Mutations at the interface of a nanobody designed against a YabP family protein

The starting design is a nanobody (VHH) modelled against the strands and neighboring loops of a YabP family protein from Eubacteriales. Every structure and effect described here is computed, and none rests on a binding measurement. Residues are numbered sequentially along each chain, not by an antibody scheme.

Target, possibly a single domain of the protein: MRRMERLAEQLKLPKDTVLGAVIVTAIGNHEVCIENFRGILEYNDCCLKLQIRDGRLCICGKRLRIVCYNYEELKLTGCIESICYE

Starting design: QVQLQESGGGLVQPGGSLTLSCAASGYTYRILLSGWFRQAPGKENEGVAAIWVNDGTTTYADSVKGRFTISRDNAKDTVYLRMNSLKPEDTAIYYCASEIIDTEPNTLKLYWGQGTQVTVSS

A model of the two together, with the target as the first chain:
């Protein structure tokens, strides 16, 4: 798990773009789009943790699926129960 | 379990070209992101290029922009690094790495290849 925290940052090239605050857009409790994140720290059916500028973003729930992921955004679907900053 | 197998390294003259391959194999997996890293003697490991599987978006280190191209064959689960206009400073061990979801359990893991040597010298 900890080693996965670095892959997206290590592959994030080049480093000349400064990320702003994380942007979280939720549609009900079934879909969340996240922008301005650094990388995925952890993902399973119950949890998505992201590295962000000001710490970590943790999204918890059930049947969580990453349906879109690129350098700029991640889209998560499922039954979302909480969105927490750590 | 997923395995990453690199190939295509070797000795090449300055200005030459090589293409590296990294094939993924295993049982029930989904690759999200693949990339290439390199480590030259006496230097820190550095990222070279990355490709997001979902939409094919790519990124490159400034030192290789315009010379290297990362690409992917989704049917073969293979990522490539085409290296053109090679310079002596490109000499390194090249590693592929991938963020991969094992679908039982549904968990994201980091996988690394074993590395392949690229030597650029006269």
């Amino acid at each position: 798990m900890r080693r996965m925290e670095r892959l997206a940052e290590q592959l994030k090239l080049p480093k000349d773009t400064v990320l702003g605050a994380v942007i979280v857009t939720a549609i009900g409790n079934h879909e969340v789009c996240i922008e301005n994140f650094r990388g995925i720290l952890e993902y399973n059916d119950c949890c998505l943790k992201l590295q962000i500028r000001d710490g970590r973003l943790c999204i918890c729930g059930k049947r969580l699926r990453i349906v879109c992921y690129n350098y700029e955004e991640l889209k998560l679907t499922g039954c979302i129960e909480s969105i927490c900053y750590e | 379990q997923v395995q990453l197998q690199e190939s295509g390294g070797g000795l090449v003259q300055p200005g030459g070209s090589l293409t590296l391959s990294c094939a993924a194999s295993g049982y029930t997996y989904r690759i999200l992101l693949s990339g290439w890293f390199r480590q030259a003697p006496g230097k820190e490991n550095e990222g070279v290029a990355a490709i997001w599987v979902n939409d094919g978006t790519t990124t490159y280190a400034d030192s290789v922009k315009g010379r290297f191209t990362i690409s992917r064959d989704n049917a073969k689960d293979t990522v490539y690094l085409r290296m053109n206009s090679l310079k002596p400073e490109d000499t390194a061990i090249y590693y592929c790495a991938s963020e991969i979801i094992d679908t039982e359990p549904n968990t994201l893991k980091l996988y690394w290849g074993q590395g392949t040597q690229v030597t650029v010298s006269s």

The binder's CDR2 lies against target residues C68 to Y71, with CDR1 alongside at I66 and Y69. CDR3 covers target I40, Y43 and D45. Target residues from M4 to L13 meet parts of CDR2 and CDR3, as well as the binder's framework residue F37. All mutations below are in the binder.

Round 1 makes L32->F + L108->V + L110->F. In CDR1, L32 rests on target Y69. In CDR3, L108 contacts target I40 and Y43 and shares a backbone hydrogen bond with Y43, while L110 meets target M4 and L7. With these mutations, the binder is predicted to bind worse. No reliable pose emerges to show which leucine matters.

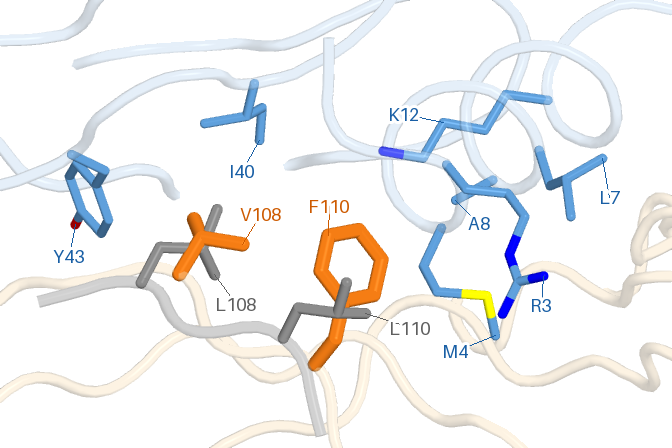
L108->V and L110->F near target M4, L7, I40 and Y43, with old side chains gray, new ones orange and target residues blue. These views use one predicted model apiece and draw its polar contacts as dashes; a bond that most other predictions lack is treated as absent in the text.

Round 2 makes R30->F + W52->I + S98->M. R30 in CDR1 hydrogen-bonds to the backbone of target I66, W52 in CDR2 spans target Y69 to Y71, and S98 in CDR3 grazes target L7. The variant is expected to bind less tightly than the starting design. Its placement is uncertain, but phenylalanine cannot supply arginine's hydrogen bond, and isoleucine offers less surface than tryptophan.

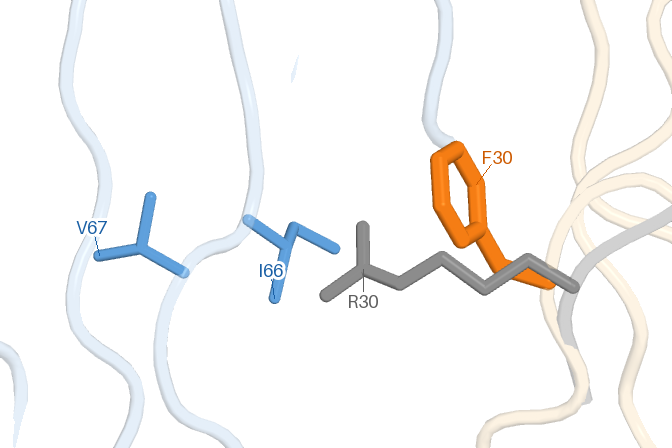
R30->F beside target I66 and V67, with the variant overlaid on the earlier pose.

Round 3 makes D55->I in CDR2, where the aspartate contacts and hydrogen-bonds to target N70. The substitution reduces predicted affinity. The new contacts are unresolved, although a nonpolar side chain is plausibly a poor partner for the asparagine amide.

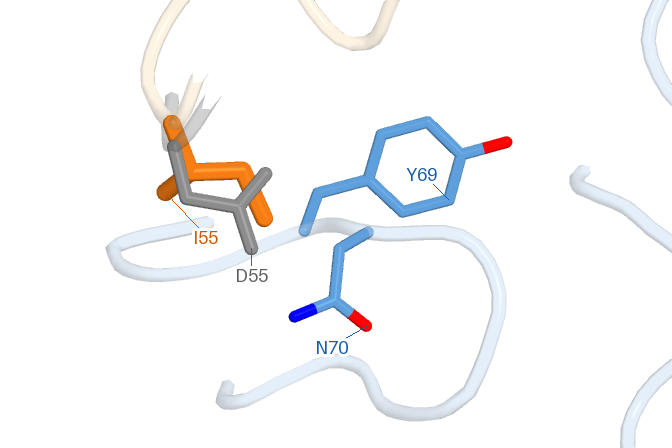
D55->I beside target Y69 and N70, with the variant overlaid on the earlier pose.

Round 4 makes R30->L + L33->F + E99->R. R30 bonds to the target I66 backbone, L33 in CDR1 brushes target L11 and Y69, and E99 in CDR3 lies against target L7. Computed affinity declines sharply. Leucine gives up the arginine's hydrogen bond, but without a dependable structure the loss cannot be assigned to one mutation.

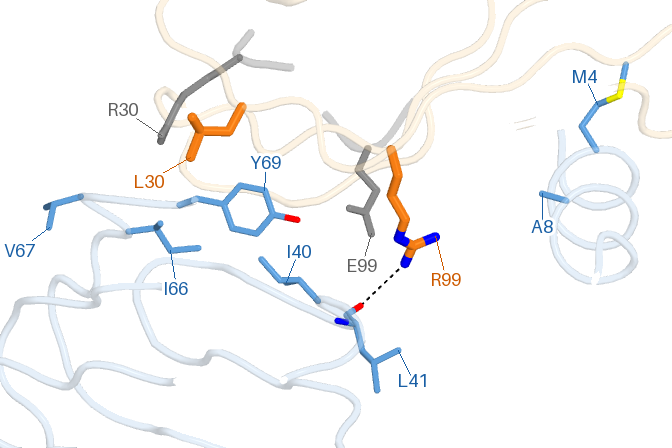
E99->R and R30->L with target I40, I66, V67 and Y69.

Round 5 makes S34->F + T59->V + L108->V. S34 in CDR1 has no consistent target contact, T59 in CDR2 touches target L13 and Y71, and L108 sits on target I40 and Y43. If these changes are made, the binder is expected to bind worse. The pose is unsettled. The shorter valine at 108, shared with round 1, is a possible cause but is never tested alone.

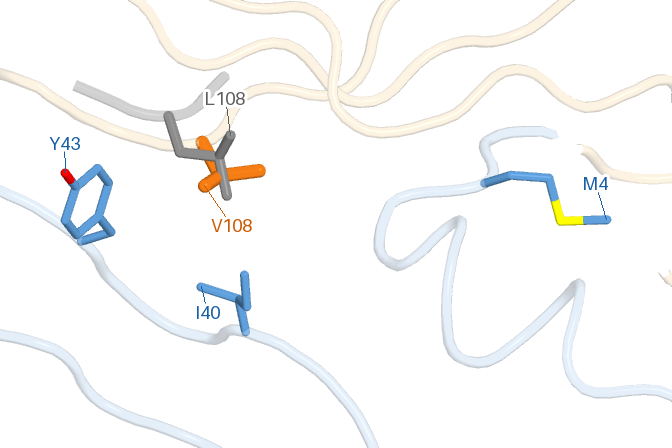
L108->V with target M4, I40 and Y43.

Round 6 makes T57->Y in CDR2, where threonine only skims target N70. Taken alone, this mutation is predicted to tighten binding. Y57 lies against target Y71, suggesting that the larger ring makes good use of aromatic surface at the edge of the site. The variant becomes the best design so far.

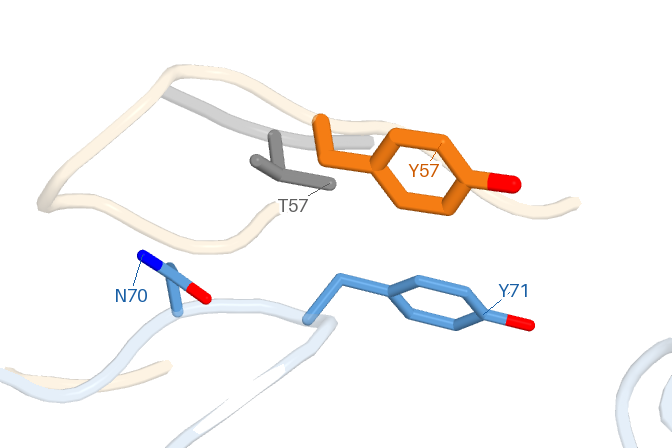
T57->Y with target N70 and Y71.

Round 7 applies W52->F + Y57->T + N106->G to that design. W52 covers target Y69 to Y71, and Y57 meets target Y71. N106 in CDR3 hydrogen-bonds to target Y43, D45 and the L64 backbone, and also contacts R65. The substitutions greatly reduce predicted affinity. No pose is trustworthy, but undoing the tyrosine gain and deleting a well-connected amide probably both cost something.

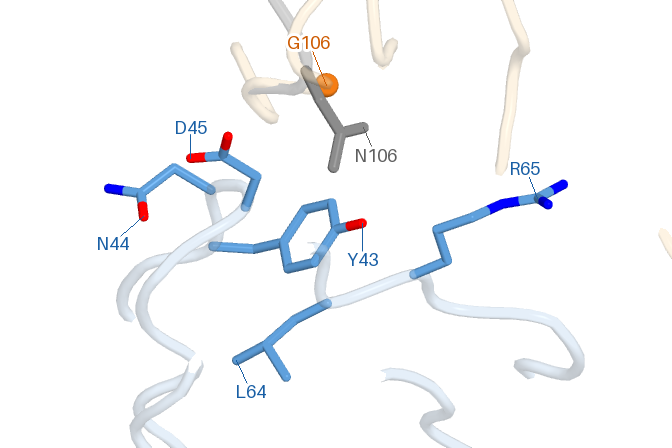
N106->G among target Y43, D45, L64 and R65.

Round 8 makes R30->Y + L32->F + Y57->R, replacing residues that meet the target's I66 backbone, Y69 and Y71, respectively. Modelled affinity declines. Y30 bonds to the target V67 backbone and touches Y69, F32 contacts target G39, I40 and Y69, and R57 lies against target R38 and bonds to its backbone. Binder E99 gains a salt bridge to target R6, but W52 loses target Y69 to Y71. The new contacts apparently fail to compensate for CDR2 leaving that patch.

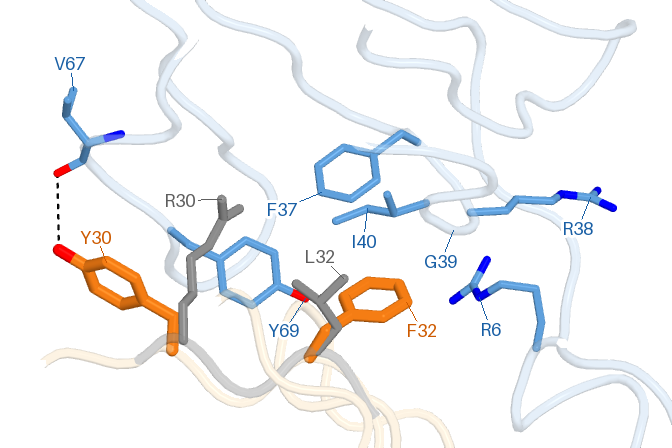
R30->Y and L32->F near target G39, I40, V67 and Y69, with the old binder overlaid on the new pose.

Round 9 makes R30->E + W52->F + D55->E. R30 bonds to the target I66 backbone, W52 covers target Y69 to Y71, and D55 touches target N70. With these mutations, the binder is predicted to bind far worse. Its position is unclear, though glutamate cannot donate a hydrogen bond to a backbone carbonyl as arginine can, which may contribute.

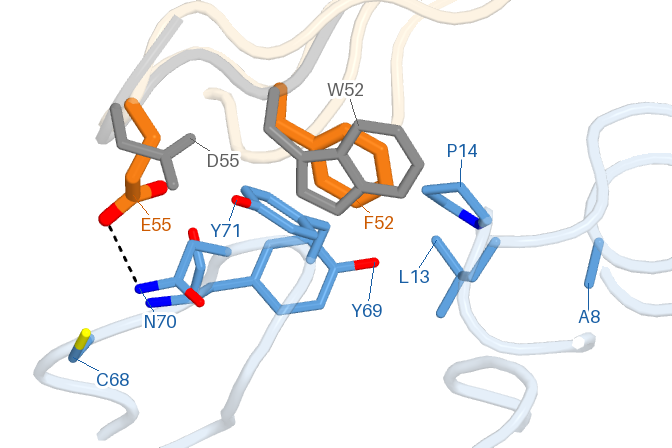
W52->F and D55->E with target Y69, N70 and Y71.

Round 10 makes L33->V + G35->D + N106->S. In the best design so far, L33 contacts target L7, G35 in CDR1 grazes target L7 and L11, and N106 bonds to target Y43, D45 and L64. The variant is expected to bind less tightly. The binder shifts, with V33 on target Y69 and D35 lacking a stable partner. S106 bonds to target Y43 and, backbone to backbone, D45, but misses L64 and R65. Binder L110 trades target L7 for A8, E99 leaves target L7, and F37 leaves target Q10. Either the shift or serine's shorter reach could be responsible.

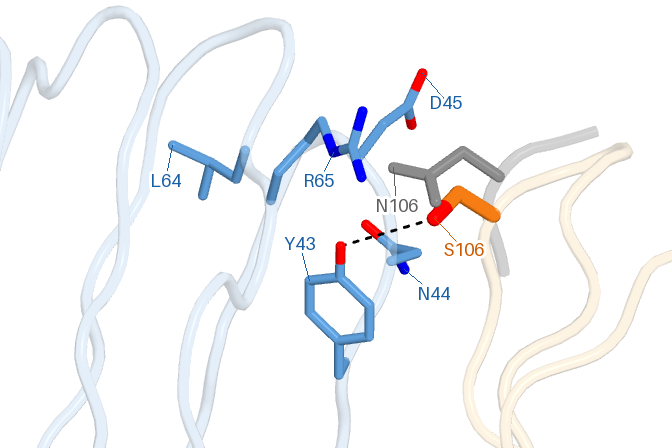
N106->S among target Y43, D45, L64 and R65.

Round 11 makes T28->G + W52->F + N54->E. T28 in CDR1 has no lasting target contact, while W52 spans target Y69 to Y71 and its CDR2 neighbor N54 now touches Y69 and N70. The substitutions enhance predicted affinity and are all carried forward. G28 stays clear of the target, and F52 keeps tryptophan's partners. E54 retains asparagine's contacts and adds target C68 and a hydrogen bond to the Y69 backbone, both seen with N54 in the starting model. This fuller coverage may explain the gain, although no mutation is isolated. Phenylalanine at 52 thus seems unlikely to account for rounds 7 and 9 by itself.

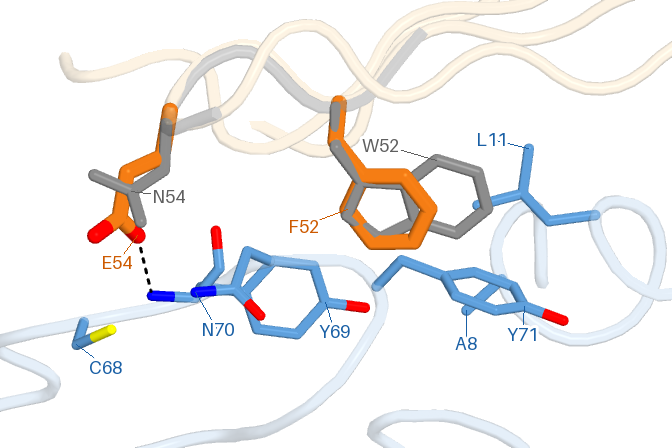
W52->F and N54->E with target C68, Y69, N70 and Y71.

Round 12 makes T59->V + T103->D + L110->Q. T59 now touches target L11, T103 in CDR3 has no regular partner, and L110 meets target L7. Computed affinity holds roughly steady, and the mutations are not kept. V59 contacts target L13, and D103 remains free. Q110 bonds to the target E5 backbone and lies along R6 and L7, while binder E99 gains a bond to the target L7 backbone. These added hydrogen bonds bring no evident net benefit.

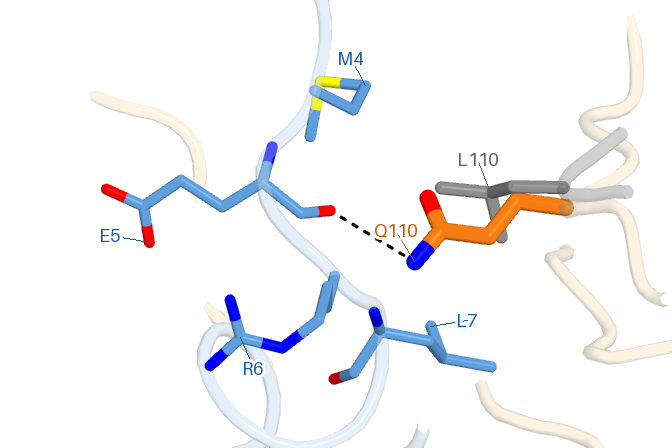
L110->Q with target M4, E5, R6 and L7.

Round 13 makes T59->F + E99->R + L110->Q. T59 rests on target L11, and both E99 and L110 on target L7. If these changes are made, the binder is predicted to bind better, so this becomes the best design so far. In a shifted pose, F59 meets target P14, R99 hydrogen-bonds to the target I40 backbone, and Q110 has no persistent contact. Binder L33 and A50 release target L7 and L11. Aromatic rings pack well against proline and arginine is a long-reaching donor, so either could help. E99->R also appears in the unfavorable round 4, so any benefit may depend on its surroundings.

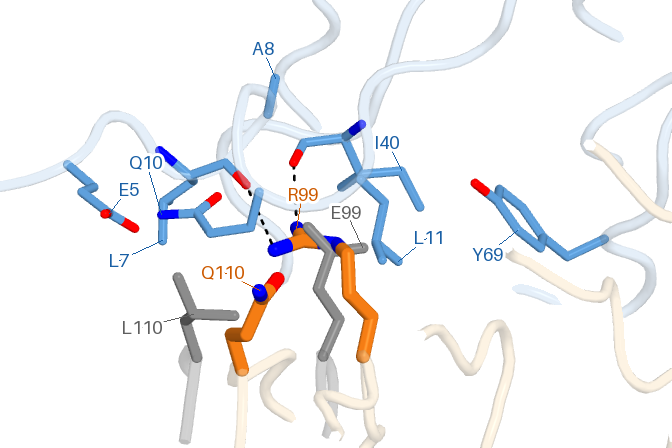
E99->R and L110->Q with target E5, L7, I40 and Y69.

Round 14 makes F52->N + R99->T + N106->S. F52 covers target Y69 to Y71, R99 bonds to the target I40 backbone, and N106 links target Y43, D45 and L64. The variant is expected to bind far less tightly than the best design so far. It cannot be placed reliably, but shortening side chains across both CDR2 and CDR3 probably weakens several anchors at once.

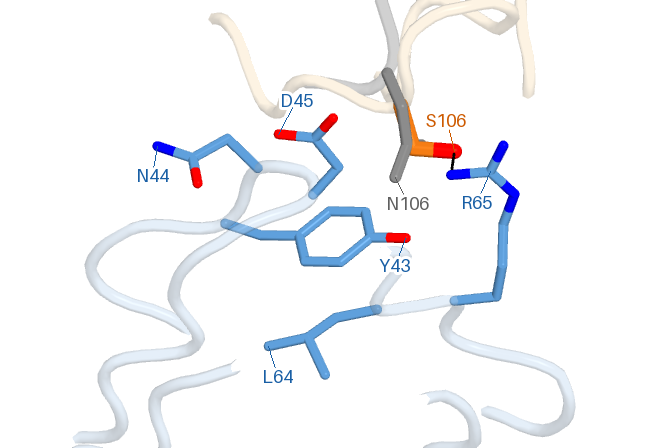
N106->S beside target Y43, N44, D45, L64 and R65.

Round 15 makes F52->L + Y57->T + Q110->L. F52 lies on target Y69 to Y71, Y57 on target Y71, and Q110 is unengaged. The substitutions strongly reduce modelled affinity. L52 and T57 keep the same partners and L110 gains target E5, so the contacts alone do not explain the drop. Smaller side chains may cover the target tyrosines less fully than rings do.

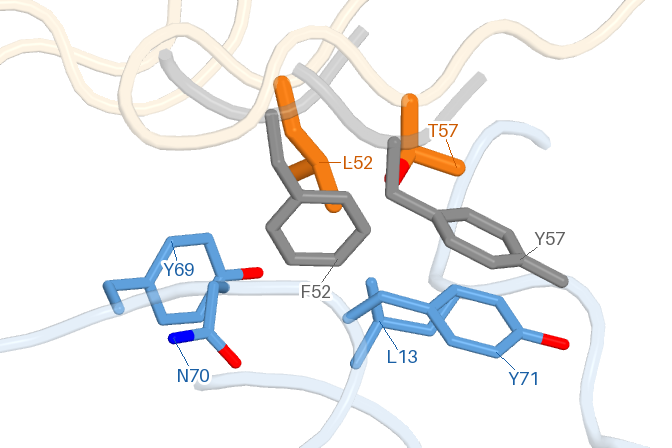
F52->L and Y57->T with target Y69, N70 and Y71.

Round 16 makes L108->F, replacing the leucine that contacts target I40 and Y43 and pairs with the Y43 backbone. Predicted affinity declines steeply. F108 touches the same residues, but the binder shifts and the backbone bond disappears. R99 exchanges its bond to target I40 for one to Y69, and binder W112 meets target L7. The ring is probably too bulky to let the backbones pair.

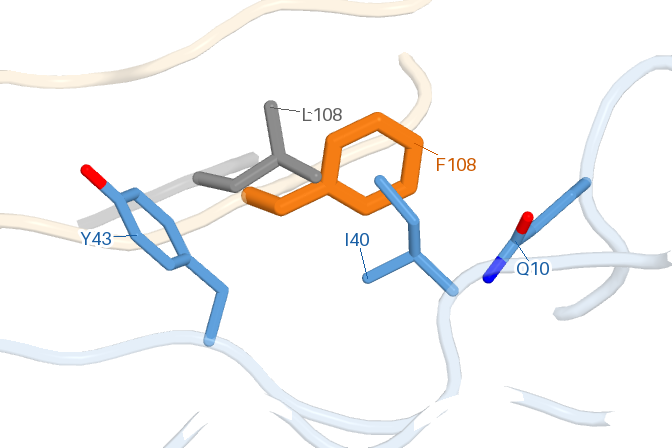
L108->F with target Q10, I40 and Y43.

The best design overall comes from round 13 and carries T28->G + W52->F + N54->E + T57->Y + T59->F + E99->R + L110->Q. It is predicted to bind far better than the starting design, with moderate confidence in the modelled interface.

Final design: QVQLQESGGGLVQPGGSLTLSCAASGYGYRILLSGWFRQAPGKENEGVAAIFVEDGYTFYADSVKGRFTISRDNAKDTVYLRMNSLKPEDTAIYYCASRIIDTEPNTLKQYWGQGTQVTVSS

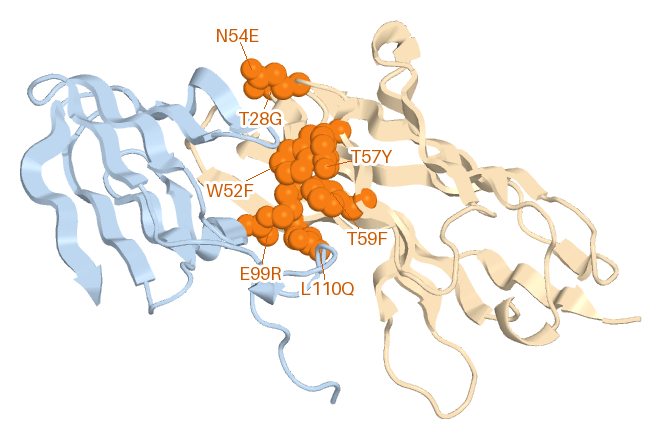
The final complex, with the target pale blue, the binder pale orange and side chains that differ from the start as orange spheres.

The predictions favor a binder that holds two tyrosine-bearing patches on this target. At target C68 to Y71, they favor aromatic side chains at binder positions 52 and 57, with E54 and D55 supplying polar contacts and L32 resting on target Y69. Only the benefit of Y57 is shown by a single mutation. Around target I40 to D45, they favor leucine at binder 108 and asparagine at 106, supported by I101 against target Y43 and I66 and by T107 bonding to the Y43 backbone. Binder R30 and R99 reach the target backbone, and F59 covers target P14.

The predictions disfavor isoleucine at binder 55 and phenylalanine at 108, each tested alone. Replacing R30 or N106, or removing the ring at 52 or 57, also accompanies weaker predicted binding every time, though always alongside other mutations. Contacts near target L7 and L11 appear more negotiable than those at the two main patches.